The target is a DUF3887 domain-containing protein from the bacterium Uliginosibacterium, and the sequence shown may be only one domain of it. DUF marks a protein family named before its function was known.

Target sequence: MRKWIALLALACLLGACTPPVNPDEAEHAVPAFHLAMIEGDFAGIYQRAAPALREAQAQAEFVAGLQKIRARLGEVRGAERMTTTVDGRRATLTYITAYANGAAREEFVIVQEEGQAPQLLRYRLLEPQIP

The binder is a nanobody, a single antibody domain that usually meets its target through three loops, CDR1, CDR2 and CDR3. Residues are numbered straight along each chain, not by an antibody scheme.

Starting nanobody: QVQLQESGGGLVQAGGSLRLSCAASGYTFSDAILGWYRQAPGKEREFVAAITSDGGTAYADSVKGRFTISRDNAKNTVYLQMNSLKPEDTAVYYCAAFGDSDVLDSYWGQGTQVTVSS

The target surface considered here is built largely from strands, with R77 to M82, I96 to Y99 and G102 to R105 as its main stretches. A helix contributes K68, R72 and L73, and loops add A100 and N101, then L126 to Q129 and P131. Much of it is small or apolar, with positive charges at K68, R72, R77 and R105 and negative ones at E80 and E127.

Everything below, structures and outcomes alike, is computed; nothing has been measured, and no statement about binding is an experimental result. The starting nanobody has no reliably predicted placement on the target, so its contacts cannot be stated.

Trial 1: A50->W

A50 is a small residue in the binder's CDR2. Its contacts in the starting design are unknown. The substitution puts a large aromatic ring system in place of a methyl group.

The calculation disfavors W50, and the starting design remains the best design so far. The variant has no trustworthy placement either, so the contacts offer no explanation.

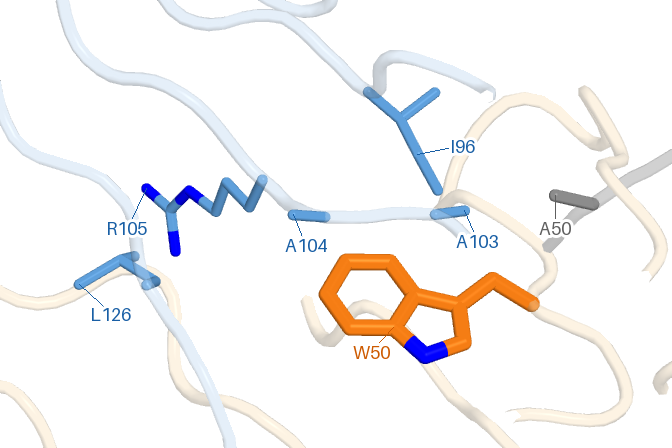
Close-up of A50->W, with the old side chain gray, the new one orange and target residues I96, A103, A104, R105 and L126 blue. Here and below, any dashes link polar atoms that lie close in one sampled model; only those that persist from model to model count as bonds in the text.

Trial 2: T52->A

T52, also in CDR2, carries a hydroxyl and a methyl group. Its partners on the target are not known at this stage. Alanine removes the hydroxyl and shortens the side chain.

Against the best design so far, A52 is disfavored, so T52 stays. With neither pose dependable, the cause remains open.

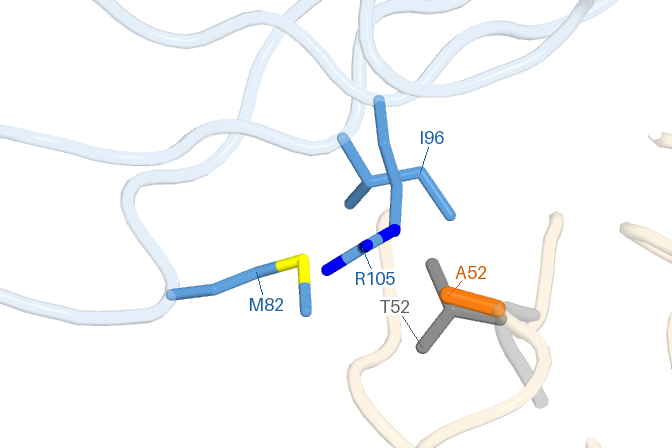
Close-up of T52->A, with target residues M82, I96 and R105 drawn.

Trial 3: G99->Y

G99 sits in CDR3 and has no side chain, so it can offer only backbone to a partner. No contact can be assigned to it. Tyrosine brings a ring with a hydroxyl, and also restricts the backbone.

The modelled interface deteriorates, and G99 is kept. No dependable contact appears for Y99 that would say why.

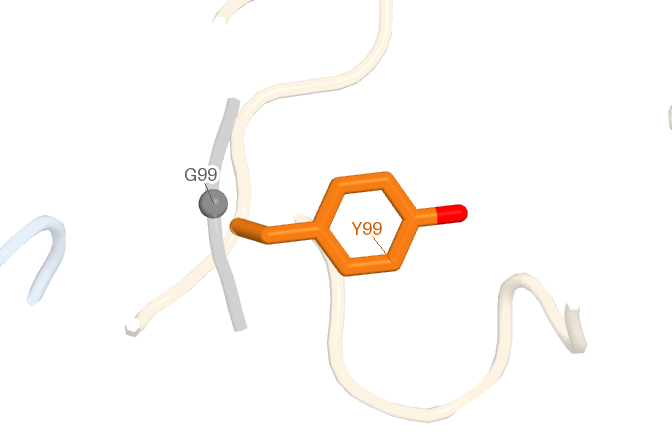
Close-up of G99->Y, where no target residue is close enough to be drawn.

Trial 4: T57->D

T57 lies towards the end of CDR2, its contacts likewise undetermined. Aspartate is similar in size but adds a negative charge.

D57 is disfavored by the calculation, and the best design so far is unchanged. Whether the charge itself is at fault cannot be told without a reliable pose.

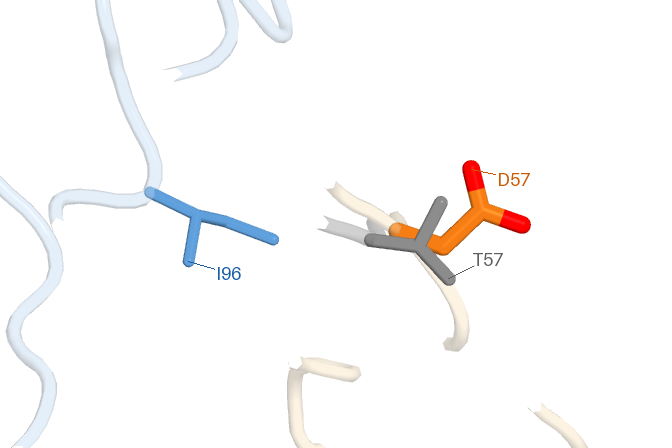
Close-up of T57->D, with target residue I96 drawn.

Trial 5: T52->P

Position 52 returns, still threonine and still without an assigned partner. Proline removes the hydroxyl, as alanine does, but also stiffens the backbone.

P52 is disfavored too, and T52 is retained. Both replacements lose the hydroxyl, which may matter, though no contact confirms it.

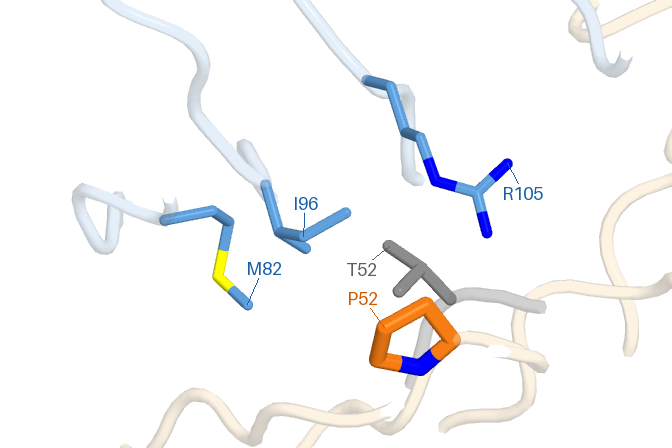
Close-up of T52->P, with target residues M82, I96 and R105 drawn.

Trial 6: G99->F

Here the CDR3 glycine, with no known contact, gives way to phenylalanine: the ring of tyrosine without its hydroxyl.

Again the prediction moves the wrong way, and G99 remains. Dropping the hydroxyl does not rescue an aromatic residue here, but the models do not show what it meets.

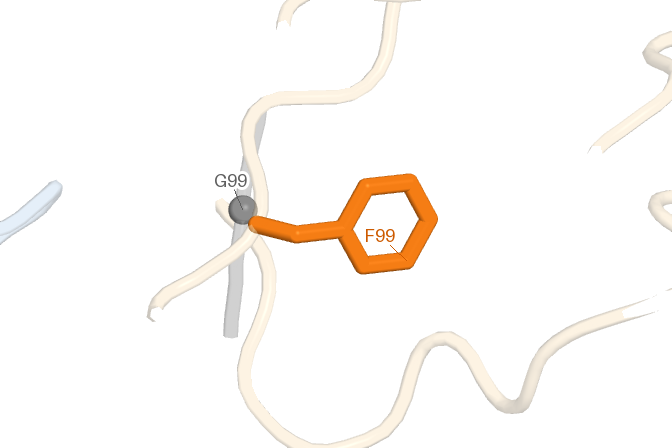
Close-up of G99->F, where no target residue is close enough to be drawn.

Trial 7: G99->L

Leucine tests the same glycine with a branched, apolar side chain that is not aromatic. As before, G99 has no contact that can be stated.

L99 is disfavored relative to the best design so far, which carries on unaltered. Three different side chains now fare worse than none, possibly because the loop relies on glycine's flexibility.

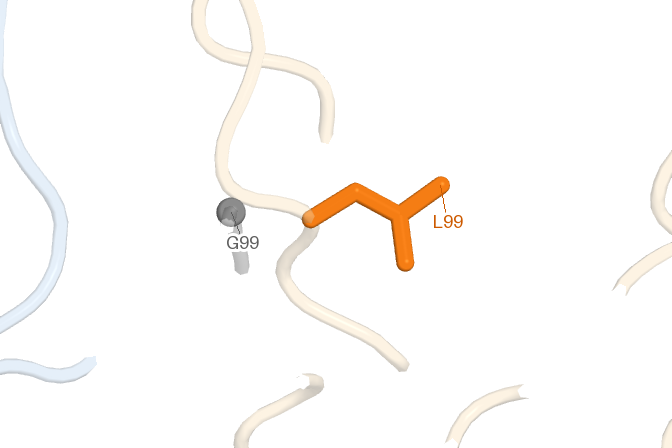
Close-up of G99->L, where no target residue is close enough to be drawn.

Trial 8: D54->G

D54 is a charged residue in CDR2, followed by two glycines, with its target contacts unresolved. Glycine removes the charge and loosens the loop further.

The calculation disfavors G54, so D54 is kept. Lost charge and added flexibility are both possible causes, and the models cannot separate them.

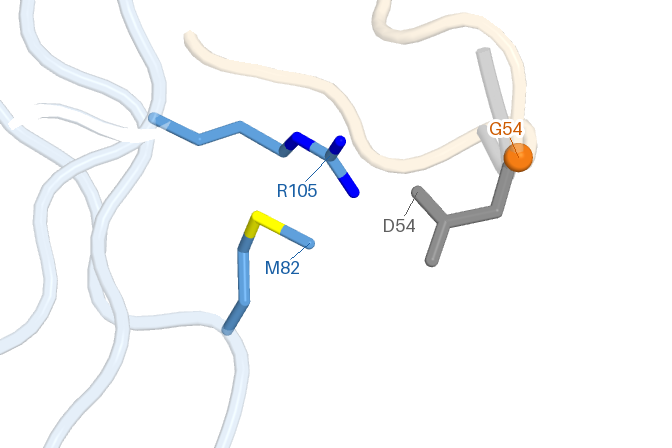
Close-up of D54->G, with target residues M82 and R105 drawn.

Trial 9: A50->Y

Tyrosine now replaces the small CDR2 alanine, whose surroundings are still uncertain. It is bulky like tryptophan but carries a hydroxyl.

Y50 leaves the prediction worse than the best design so far, and A50 stays. Two large aromatics are now disfavored here, which hints at limited room, although no reliable pose shows a clash.

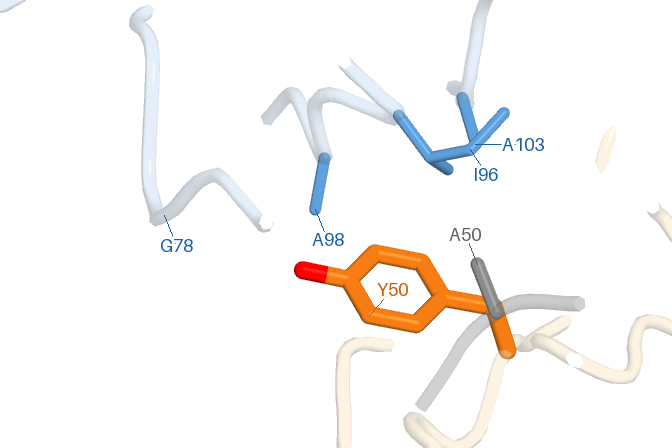
Close-up of A50->Y, with target residues G78, I96, A98 and A103 drawn.

Trial 10: T52->Y

This substitution keeps a hydroxyl at position 52 but places it on a much larger, aromatic side chain. The contacts of T52 are still not established.

Y52 is disfavored, and threonine holds its place. A hydroxyl alone is evidently not enough; size may count as well, though the contacts cannot settle it.

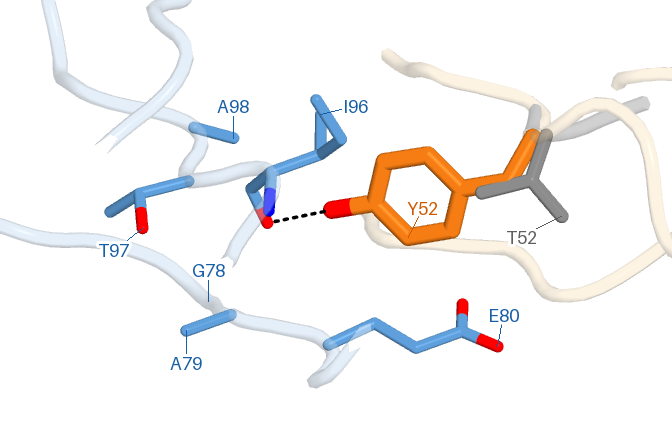
Close-up of T52->Y, with the old binder laid onto the new pose and target residues G78, A79, E80, I96, T97 and A98 drawn.

Trial 11: I33->Y

I33 is a branched, apolar residue in CDR1, with no partner yet assigned. Tyrosine makes it larger, aromatic and partly polar.

The outcome is again unfavorable, and I33 is retained in the best design so far. No dependable contact accounts for the change.

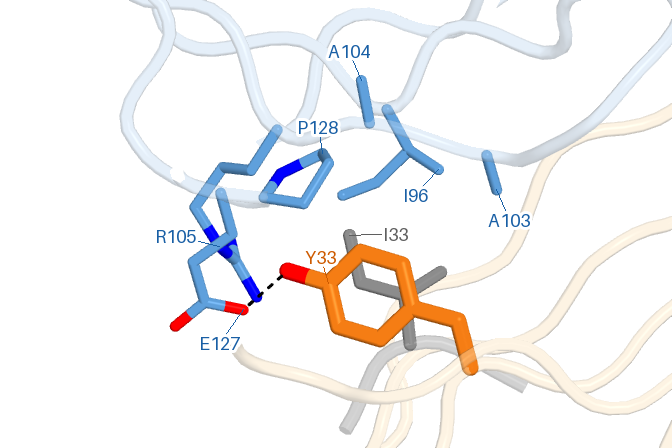
Close-up of I33->Y, with target residues I96, A103, A104, R105, E127 and P128 drawn.

Trial 12: A58->L

A58 sits at the end of CDR2, and what its methyl group meets is unknown. Leucine extends it into a longer apolar side chain.

L58 is strongly favored by the calculation and becomes part of the best design so far. The complex now has a dependable predicted pose, in which L58 lies against the target's G78, A79, E80, I96, T97 and A98. The likely reason is that leucine covers apolar strand surface that alanine is too short to cover.

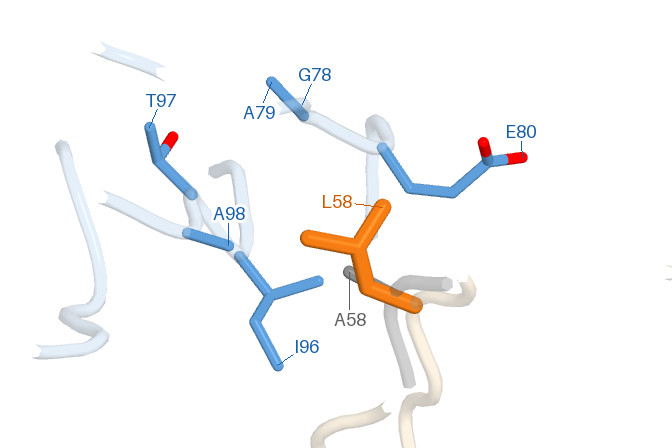
Close-up of A58->L, with target residues G78, A79, E80, I96, T97 and A98 drawn.

Trial 13: F98->D

F98 opens the CDR3 loop, and its ring rests on the target's G102 and A103. Aspartate replaces that ring with a short, negatively charged side chain.

The modelled interface deteriorates sharply, and F98 is kept. The reliable pose is lost, so D98 has no contacts to report. A charge is probably a poor replacement for an aromatic ring against two small, uncharged residues.

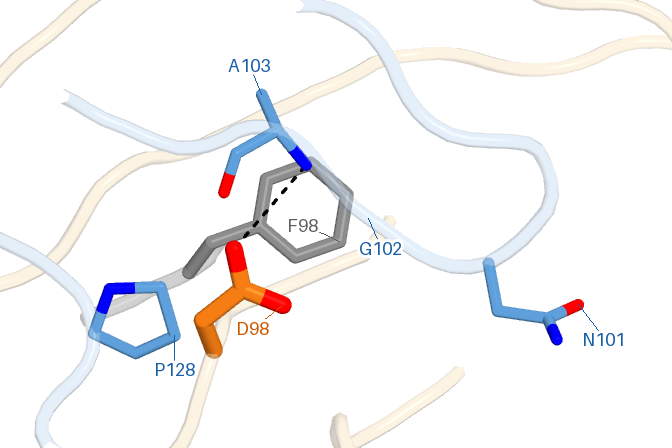
Close-up of F98->D, with target residues N101, G102, A103 and P128 drawn.

Trial 14: L58->V

L58 touches six target residues: G78, A79, E80, I96, T97 and A98. Valine stays apolar and branched but is one carbon shorter.

V58 is favored, by a clear margin, and replaces L58 in the best design so far. It keeps G78, A79, E80 and I96 but gives up T97 and A98. Elsewhere, the binder's K64 forms a salt bridge with the target's E80, and its L104 settles against R72. Valine may simply fit this spot better, with these new contacts outweighing the two lost.

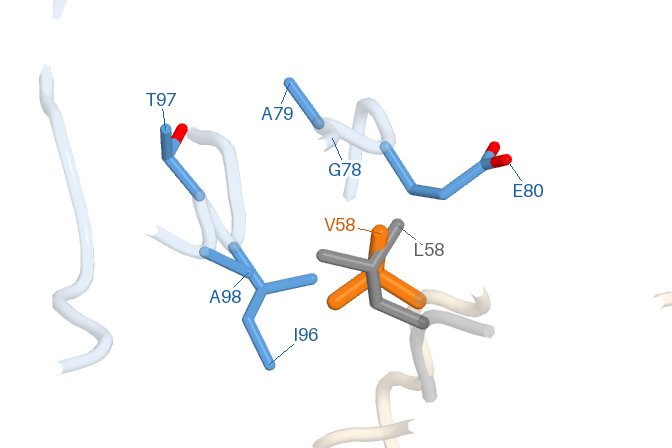
Close-up of L58->V, with target residues G78, A79, E80, I96, T97 and A98 drawn.

Trial 15: A50->Q

With a dependable pose in hand, A50 is seen to make only slight contact with the target's I96 and A103. Glutamine is longer, and polar without being charged.

The calculation strongly disfavors Q50, and the confident placement disappears. A50 therefore stays. A long polar side chain probably suits neither the space nor the apolar neighbors, consistent with the poor showing of the larger aromatics.

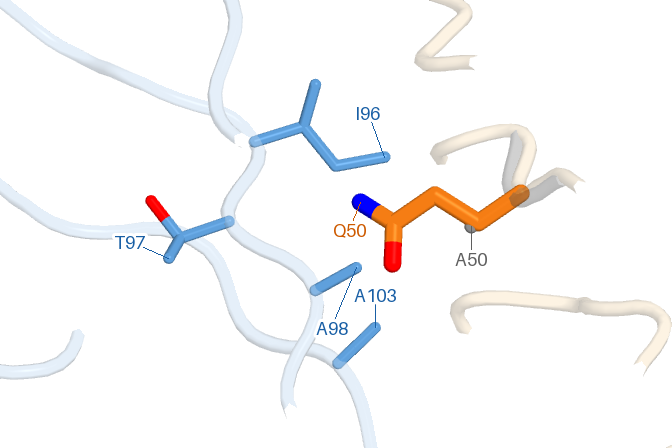
Close-up of A50->Q, with the variant laid onto the earlier design's pose and target residues I96, T97, A98 and A103 drawn.

Trial 16: D100->Y

D100, in CDR3, lies against the target's P128. Tyrosine exchanges its negative charge for a large aromatic ring with a hydroxyl.

Y100 is favored by a large margin and joins V58 in the best design so far. Its own contact with P128 is only marginal. The gains lie at the binder's D31, which now forms a salt bridge with R105, touches P128 and hydrogen-bonds to the backbone of Q129. Since proline offers a charge no partner, losing D100 may cost little, but the contacts do not show how Y100 brings about the changes at D31.

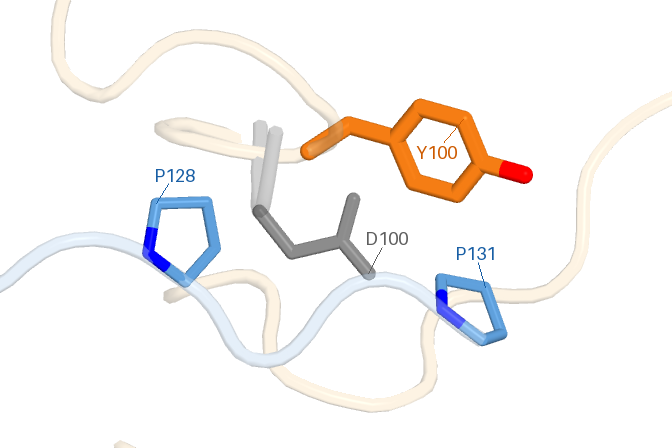
Close-up of D100->Y, with target residues P128 and P131 drawn.

Trial 17: I33->T

I33 now has visible partners, the target's A103 and A104. Threonine is also branched, but smaller, and has a hydroxyl.

T33 is disfavored, so I33 remains. The new residue still meets A103 and gains a hydrogen bond to E127, while the binder's Y37 comes to rest on G102. Contact with A104 is lost, however, as are D31's salt bridge with R105 and its hydrogen bond to the backbone of Q129. The added polar contact probably does not repay those losses.

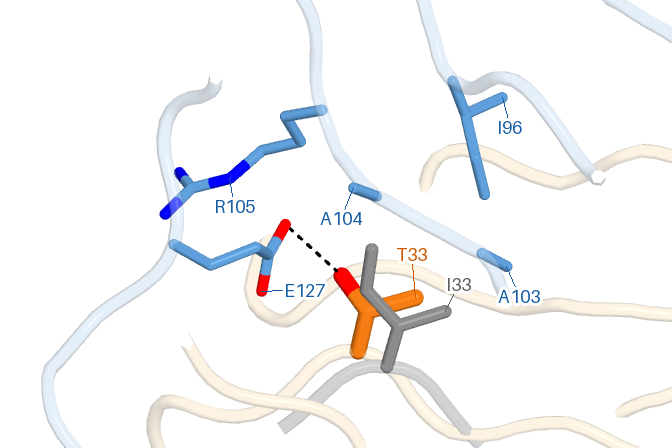
Close-up of I33->T, with target residues I96, A103, A104, R105 and E127 drawn.

The overall best design

The best design overall is the one reached with D100->Y. It differs from the starting nanobody at two positions, V58 and Y100, and the calculation strongly favors it over that start.

Final nanobody: QVQLQESGGGLVQAGGSLRLSCAASGYTFSDAILGWYRQAPGKEREFVAAITSDGGTVYADSVKGRFTISRDNAKNTVYLQMNSLKPEDTAVYYCAAFGYSDVLDSYWGQGTQVTVSS

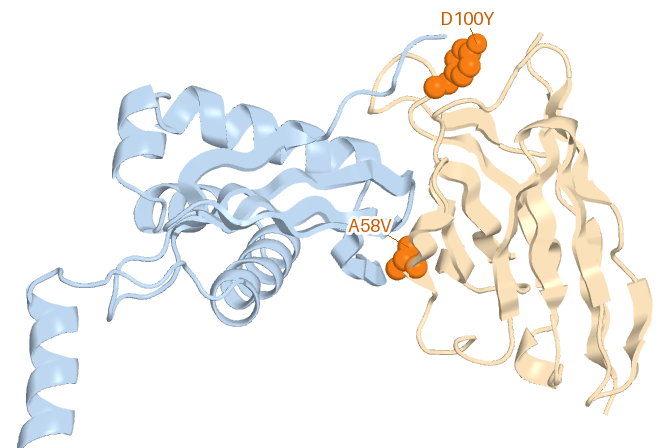
The whole final complex, with the target pale blue, the binder pale orange and the side chains that differ from the start shown as orange spheres.

What this target wants from a binder

The predictions favor apolar side chains of the right size against the small and apolar strand residues. At binder position 58, valine is preferred to leucine and leucine to alanine, beside the target's G78, A79, E80 and I96. At 33, isoleucine against A103 and A104 does better than tyrosine or threonine. At 98, phenylalanine suits G102 and A103, and aspartate is strongly disfavored.

Charges seem to help where they find an opposite partner: the binder's D31 pairs with R105, and its K64 with E80. Neither was varied directly, so their individual worth is untested. The same caution covers V103 beside L125 and E127, L104 beside K68, R72 and L73, and F47 beside R77 and A98.

Position 50 favors alanine over tryptophan, tyrosine and glutamine, so long side chains are best avoided there. Position 52 favors threonine, which touches M82, I96 and R105, over alanine, proline and tyrosine. Glycine at 99 outperforms all three replacements, and D54 and T57 outperform the single alternative tried at each, though none of these three shows a contact that explains it. Tyrosine at 100 is strongly preferred to aspartate, yet its benefit appears mainly in contacts made elsewhere. For a new binder, the predictions favor keeping the apolar core at 33, 58 and 98, preserving the charge pairs around it, and avoiding bulk at 50 and charge at 98.